Client: Here is the target, a Bacteroidota protein containing a NO VEIN C-terminal domain: MEQDKTPQNINDLVSEIGERMILFKLYSTIYKKEYLEIFKNYSESGYDIGIRNTKNNSKVKIEVKTRQHLVTTTAERSKNTCHFTLTENEWKCADFLIGYWIDYNDFFIVPTSKLTKTSSGKKTLYKLVFSRLKKKSMDANIYSESCTPFLNDWATILKFVDTDSLKNDSH

And here is the starting minibinder, 64 residues long: TLEELLQILKDNEGKLTPEQVWDIVKQMLRKIREEQKKHGVTPEQQDRMQDAEDEREFRRRRRR

This is the structural model for those sequences.
Amino acid sequence: MEQDKTPQNINDLVSEIGERMILFKLYSTIYKKEYLEIFKNYSESGYDIGIRNTKNNSKVKIEVKTRQHLVTTTAERSKNTCHFTLTENEWKCADFLIGYWIDYNDFFIVPTSKLTKTSSGKKTLYKLVFSRLKKKSMDANIYSESCTPFLNDWATILKFVDTDSLKNDSH
Amino acid sequence: TLEELLQILKDNEGKLTPEQVWDIVKQMLRKIREEQKKHGVTPEQQDRMQDAEDEREFRRRRRR
């Protein structure tokens, strides 16, 4: 069949695959914590996945970004500049960004409060900017210190979801 | 096919080991790279397209 997939359809598929992998990781992270409920957000803007704490009705909101290659600039010598970007609405609505470099199975779990504000024309954007310093092996990368605290740090989500709801109304 | 592999992930949510899930994802990535070659588009170009759409915000609201 000559049915071609357009580039946009491929991007949509990569995003869905990444979201499914992240859902699996979140289910594994909250294993045996029956008071935590993971749900996909279909009705609100600004985030993709939520985790509801049924003991106190608080909710953690997560925006997902999945990318295959991630390098956005040509390295002059040995640097590969990488970034994940949220719009201002996503930054306001989500508590976490989970950036997924799917080709390397690397996850960057970032509180949105830790993202760097930037301006692009008339828009405000929030970014995690980092470098891949070295490809260590076929399936491994070495990253700059700006992102290593967030690399595969699933435990930080547990701390946030288990915290008393008193702080979830702060800016 | 890609659709069949994605359906396997959907149907077996919570029943697969991390290794099994990653093996399925790797298979899907290989097929995606084949489709990208057919279109003459690299993963870098596709990521740039997605970044531009994310910055416009409109595309993100339609991804559900």

Where do they meet?

Consultant: The binder's first two helices cover a largely hydrophobic target patch including Ile17, Met21, Phe24 and Ile102. Its third helix lies along a more polar stretch, from target Lys65 to Leu70. All structures and outcomes here are computed predictions, not measurements.

Client: The first trial changes proline 43 to glutamate and arginine 59 to glutamine. Gain, loss or neutral?

Consultant: Pro43, in the third helix, rests against target Gln68; Arg59, in the tail, has no steady partner. The prediction is neutral, so the starting design remains the current lead. The binder shifts, and the new side chains only graze target Val71 and Lys123, probably too lightly to matter.

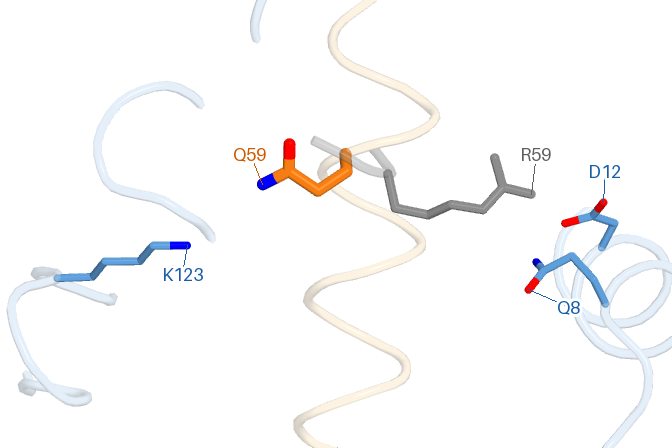
Arginine 59 to glutamine near target Gln8, Asp12 and Lys123, with the old side chain gray, the new orange and target residues blue. In every panel, a dashed line is a polar contact in that particular model; the discussion ignores those that don't recur across predictions.

Client: Will leucine 29 to tryptophan let the binder engage more strongly?

Consultant: Leu29, in the second helix, packs against target Ile102. Predicted binding is weaker. No reliable pose emerges, perhaps because the rigid indole ring is too bulky here.

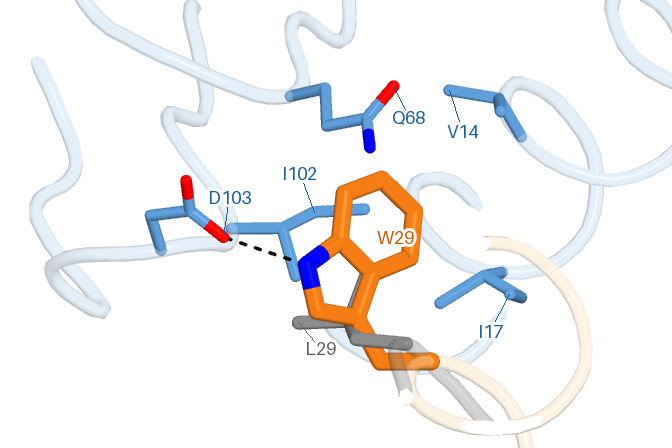
Leucine 29 to tryptophan, with target Val14, Ile102 and Asp103.

Client: Is aspartate 47 to glutamate harmful or helpful?

Consultant: Asp47, in the third helix, touches target Arg67 and hydrogen-bonds to the backbone from Gln68 to Leu70. The change is predicted to help, and becomes the current lead. Glu47 gives up those bonds and settles against target Leu70, as do binder Pro43 and Gln46. The longer side chain may let this helix sit more comfortably.

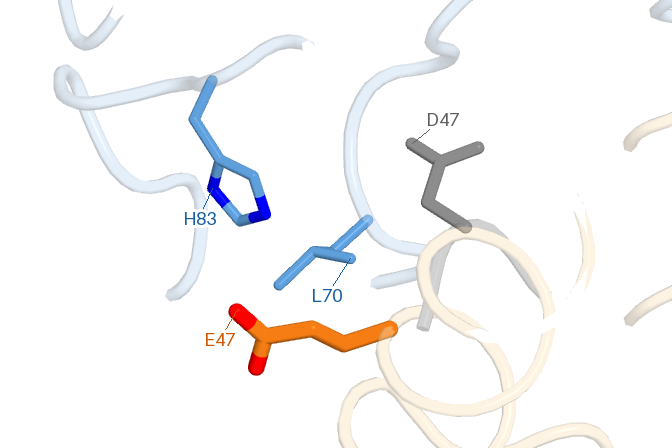
Aspartate 47 to glutamate near target Leu70 and His83, with the old binder overlaid on the new pose.

Client: Next come arginine 33 to aspartate and lysine 38 to glutamine. Should I worry or hope?

Consultant: In the second helix, Arg33 forms a salt bridge with target Asp103 and bonds to the His69 backbone; Lys38 has no lasting contact. Predicted binding is far worse, with no trustworthy pose. Placing an acid opposite Asp103 is the likelier cause, though the pair is not separated.

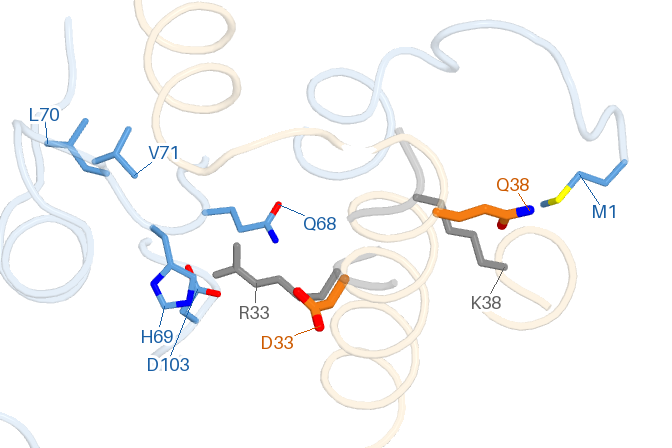
Arginine 33 to aspartate and lysine 38 to glutamine, with target Met1, His69 and Asp103.

Client: Would valine 21 to alanine, with aspartate 51 to glutamate, strengthen the grip?

Consultant: Val21, in the second helix, contacts target Met21 and Phe24. Asp51, in the third, pairs with target Arg67 and bonds to His83. The modelled grip strengthens, and both changes join the current lead. Ala21 keeps its partners, while Glu51 only brushes His83. Binder Leu9 and Leu16 now reach Phe24, so alanine may allow closer packing, but neither change can be credited alone.

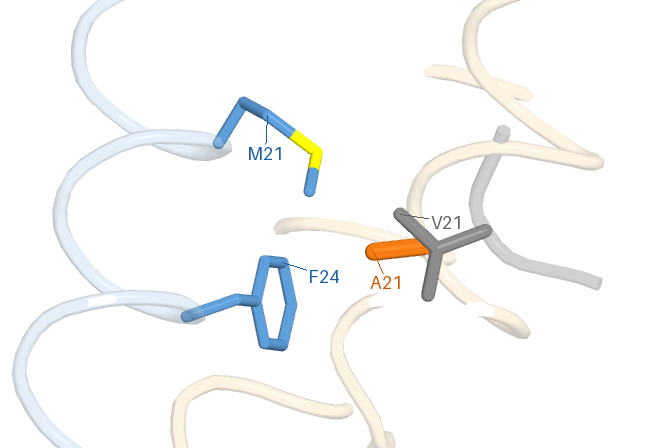
Valine 21 to alanine, with target Met21 and Phe24.

Client: How would you label leucine 2 to tyrosine?

Consultant: Leu2, in the first helix, lies against target Leu13. It is a predicted loss. Tyrosine keeps Leu13 and adds target Lys5, but binder Glu13 loses its salt bridge to target Lys40. The larger ring may nudge the helix out of place.

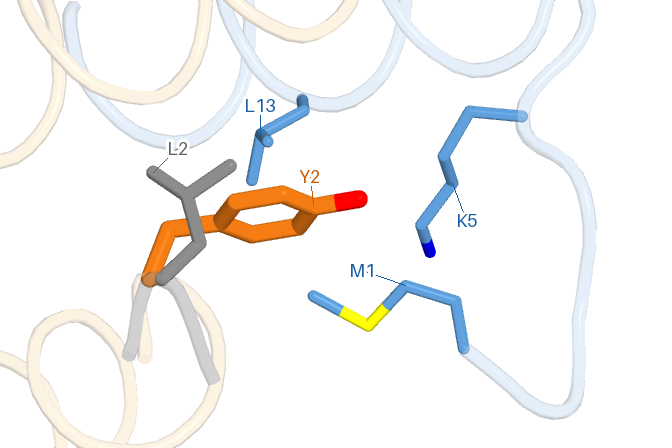
Leucine 2 to tyrosine, with target Met1, Lys5 and Leu13.

Client: Will methionine 49 to leucine, with alanine 52 to lysine, make engagement stronger?

Consultant: Both sit in the third helix, Met49 against target Pro7 and Gln8, Ala52 without a steady partner. Yes, predicted engagement is stronger, and this is now the current lead. Leu49 keeps the same neighbors and Lys52 stays free. Binder Trp22 gains target Met21, and binder Val41 gains target Ile10. The fit may be snugger overall, though which change is responsible is unclear.

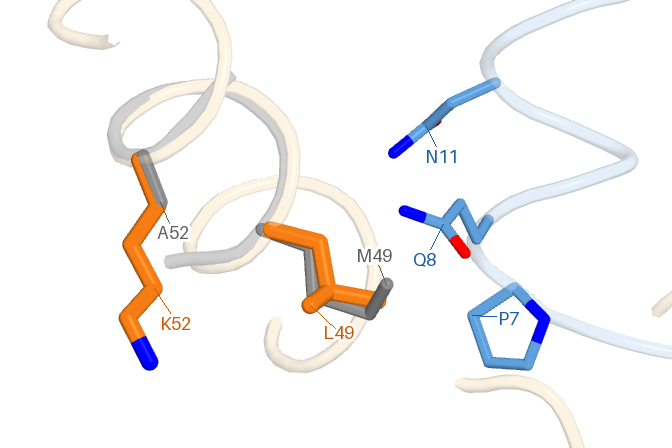
Methionine 49 to leucine and alanine 52 to lysine, with target Pro7, Gln8 and Asn11.

Client: Does glutamate 57 to arginine help or harm the complex?

Consultant: Glu57, just past the third helix, grazes target Thr87. The change is predicted to harm it. Arginine lies against target Thr87 and Asn89, but binder Trp22 and Val41 lose those recently gained contacts. A local gain seems to cost packing elsewhere.

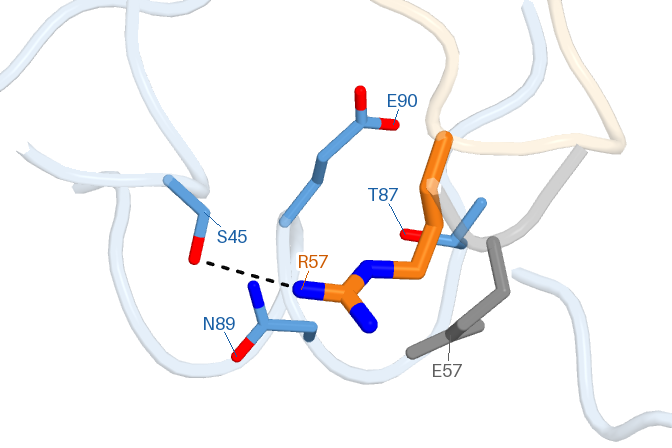
Glutamate 57 to arginine, with target Thr87, Asn89 and Glu90.

Client: Should leucine 29 to methionine concern me or encourage me?

Consultant: Leu29 still sits on target Ile102. Predicted binding is about the same, so leucine stays. Methionine keeps Ile102 and also reaches target Gln68. A flexible hydrophobic chain apparently fits where tryptophan does not.

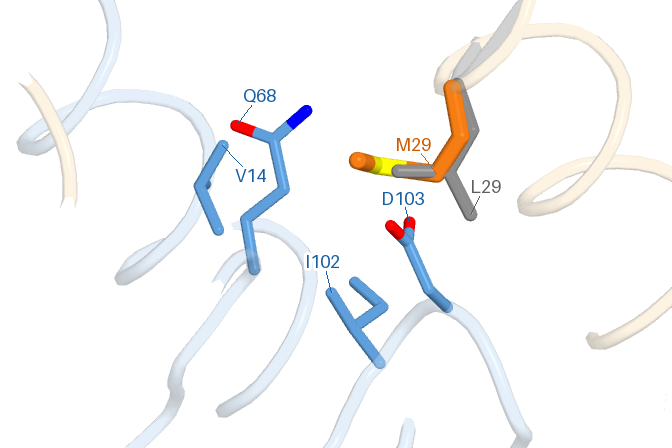
Leucine 29 to methionine, with target Gln68, Ile102 and Asp103.

Client: Would glutamate 53 to alanine, with glutamate 57 to arginine, tighten the grip?

Consultant: Glu53, in the third helix, has no regular contact, and Glu57 skims target Thr87. No, the predicted grip weakens. The binder moves, bringing Ala53 onto target Asn11 and Asp12, and Arg57 into a salt bridge with target Glu19. Those gains apparently fail to offset lost packing at Trp22 and Val41.

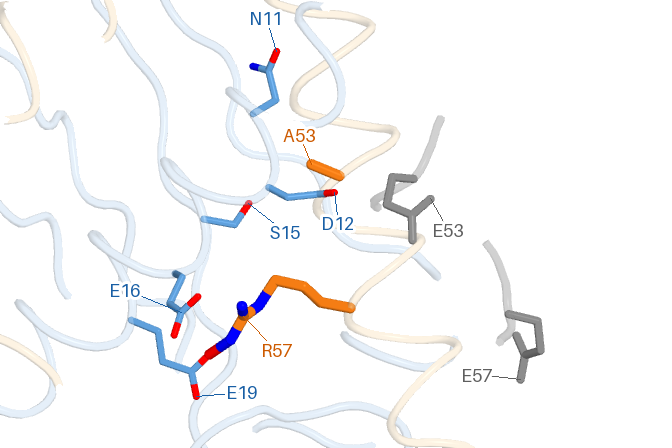
Glutamate 53 to alanine and glutamate 57 to arginine near target Asn11, Asp12 and Glu19, with the old binder overlaid.

Client: Is alanine 21 to tyrosine a gain, a loss or neutral?

Consultant: Ala21 nestles against target Met21 and Phe24. This is a large predicted loss. Tyrosine adds target Arg20, but the pose moves and binder Leu9 and Leu16 leave Phe24. The ring probably props apart surfaces that a small residue lets close.

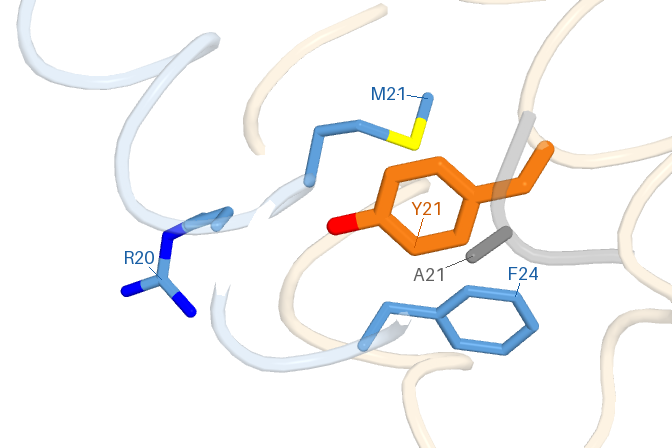
Alanine 21 to tyrosine, with target Arg20, Met21 and Phe24.

Client: Will leucine 16 to methionine, with glutamate 57 to arginine, engage the target more strongly?

Consultant: Leu16, in the loop after the first helix, contacts target Phe24; Glu57 skims target Thr87. No, predicted binding is weaker. Met16 keeps Phe24, while Arg57 only brushes target Thr87 and Glu90. The Trp22 and Val41 contacts go again, so arginine could account for the loss.

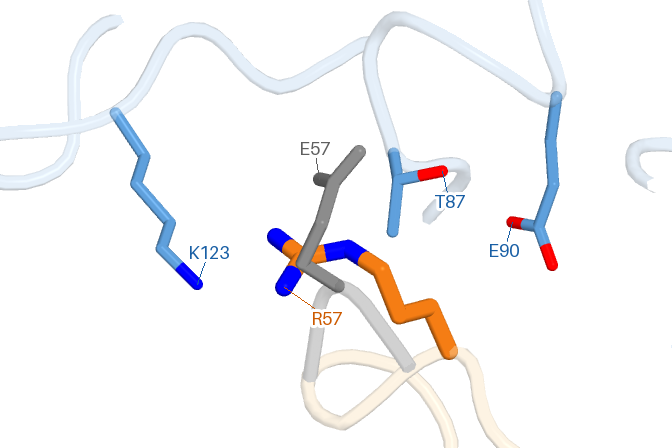
Glutamate 57 to arginine near target Thr87, Glu90 and Lys123, with the old binder overlaid.

Client: Are glutamate 57 to arginine and phenylalanine 58 to lysine helpful or harmful together?

Consultant: Glu57 lightly touches target Thr87, and neighboring Phe58 holds nothing steadily. The pair is predicted to be very harmful. Arg57 forms salt bridges with target Asp12 and Glu19, and Lys58 grazes Thr87 and Glu90. The binder shifts and Val41 leaves target Pro7 and Ile10. The added positive charge may draw the tail toward acids at the expense of packing.

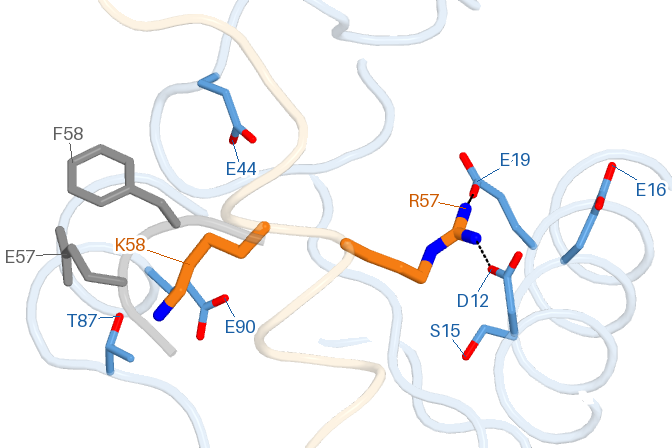
Glutamate 57 to arginine and phenylalanine 58 to lysine near target Asp12, Glu19 and Glu90, with the old binder overlaid.

Client: Is leucine 6 to asparagine cause for worry or for hope?

Consultant: Leu6, in the first helix, leans on target Glu16. Binding is predicted to worsen sharply. Asn6 touches target Leu13 instead, the pose changes, and binder Glu13 loses target Tyr27. Asparagine is polar and a poor helix former, so it probably cannot support this helix as leucine does.

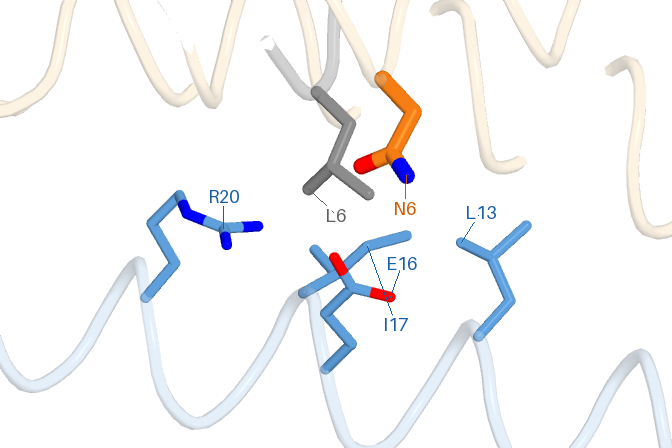
Leucine 6 to asparagine, with target Leu13, Glu16 and Ile17.

Client: Would arginine 33 to lysine, with glutamate 57 to arginine, firm up the grip?

Consultant: Arg33 pairs with target Asp103, and Glu57 skims target Thr87. No, the modelled grip is much weaker. Lys33 keeps the salt bridge. In a shifted pose, Arg57 pairs with target Asp48 but approaches the like-charged Lys65. The loss exceeds that from Arg57 alone, so lysine may contribute, though its contacts do not show how.

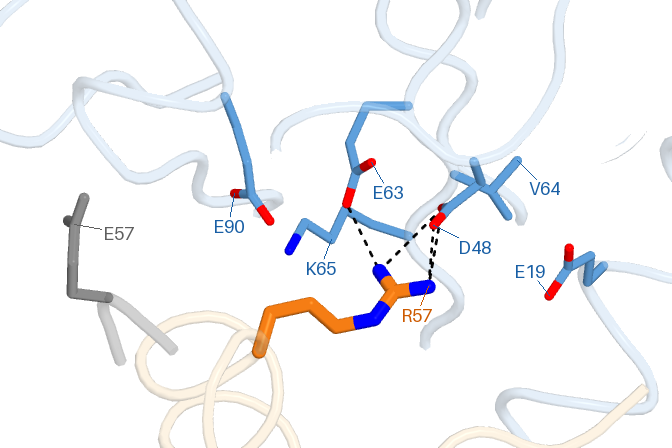
Glutamate 57 to arginine near target Asp48, Glu63 and Lys65, with the old binder overlaid.

Client: What label does glutamate 47 to phenylalanine get?

Consultant: In the current lead, Glu47 hydrogen-bonds to the backbone of target Thr72. The prediction is neutral, so glutamate stays. The ring lies across target His69, Leu70, Val71 and Arg77, and that packing plausibly makes up for the lost bond.

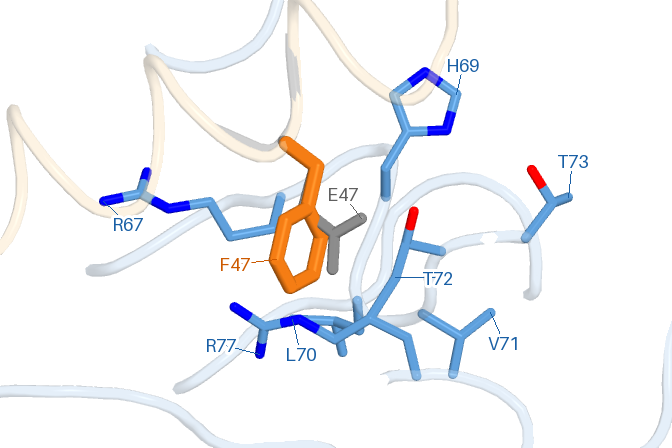
Glutamate 47 to phenylalanine, with target His69, Leu70, Val71 and Arg77.

Client: Will glutamate 51 to leucine give stronger engagement?

Consultant: Glu51 makes only glancing contact with target Arg67, Thr72 and His83. Predicted binding is about as strong, and the current lead stands. Leucine just brushes Arg67. The acid seems dispensable, which hints that Ala21 mattered more in their shared trial.

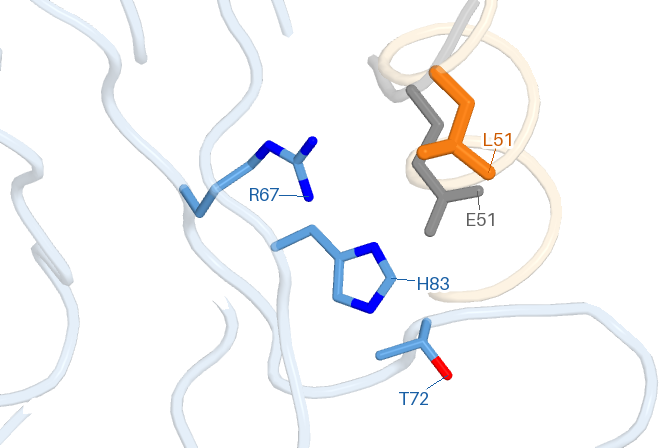
Glutamate 51 to leucine, with target Arg67, Thr72 and His83.

Client: Do leucine 29 to asparagine and glutamate 47 to arginine help or harm?

Consultant: Leu29 covers target Ile102, and Glu47 bonds to the target's Thr72 backbone. The pair is predicted to harm binding. Asn29 still touches Ile102 and hydrogen-bonds to target Gln68 and Asp103; Arg47 reaches target Thr81 and Cys82. Binder Lys10 loses its salt bridge to target Glu16. Polar bonds may poorly replace leucine's packing, but either change could be responsible.

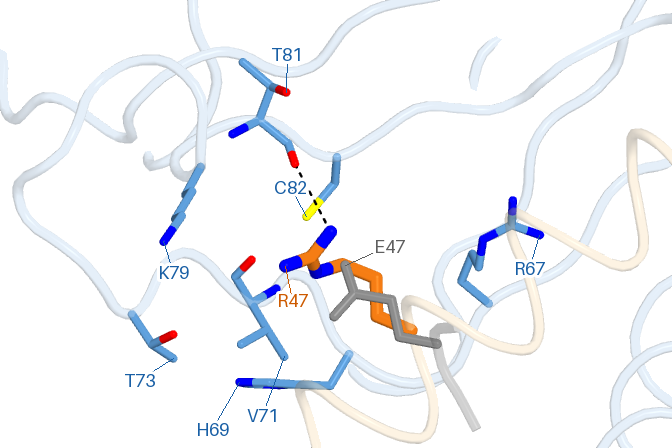
Glutamate 47 to arginine, with target Arg67, Thr81 and Cys82.

Client: Should I be wary or hopeful about asparagine 12 to valine with glutamate 47 to histidine?

Consultant: Asn12, ending the first helix, grazes target Phe24, while Glu47 holds the target's Thr72 backbone. Predicted binding worsens. Val12 packs against Phe24, and His47 contacts target Leu70 and the His69 backbone. Binder Val41, Gln45 and Leu49 lose contacts around target Pro7 to Ile10, which may outweigh the gains; neither change is isolated.

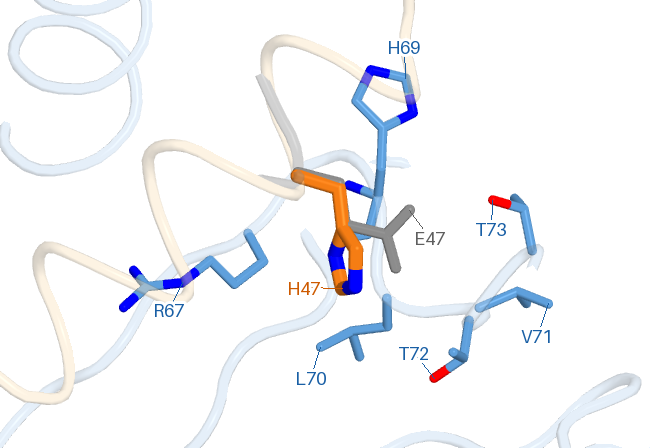
Glutamate 47 to histidine, with target His69, Leu70 and Thr72.

Client: Which design is best overall?

Consultant: The one from the seventh trial, carrying Ala21, Glu47, Leu49, Glu51 and Lys52. Its predicted binding is far better than the starting design's, and its interface is modelled with confidence: TLEELLQILKDNEGKLTPEQAWDIVKQMLRKIREEQKKHGVTPEQQERLQEKEDEREFRRRRRR

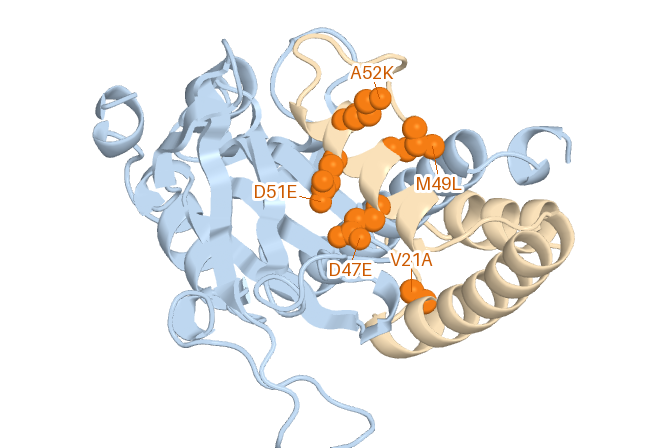
The final complex, with the target pale blue, the binder pale orange and side chains that differ from the start as orange spheres.

Client: So what does this target want from a binder?

Consultant: The predictions favor close hydrophobic packing over target Ile17, Met21, Phe24 and Ile102. That means a small side chain at binder position 21, with Leu9, Leu16, Trp22 and Val25 around it, leucine or methionine at 29, and leucines at 2 and 6. They also favor keeping Val41 and Leu49 against the target's Pro7 region, and Arg33 opposite target Asp103.

Along the polar stretch, binder Asp54 pairs with target Lys65 and Arg67. Position 47 does better with glutamate than aspartate and tolerates phenylalanine, while 51 needs no charge.

The predictions argue against bulky rings at 2, 21 and 29, asparagine at 6, arginine at 57 and probably an acid at 33. New salt bridges or hydrogen bonds do not appear to repay the loss of existing packing.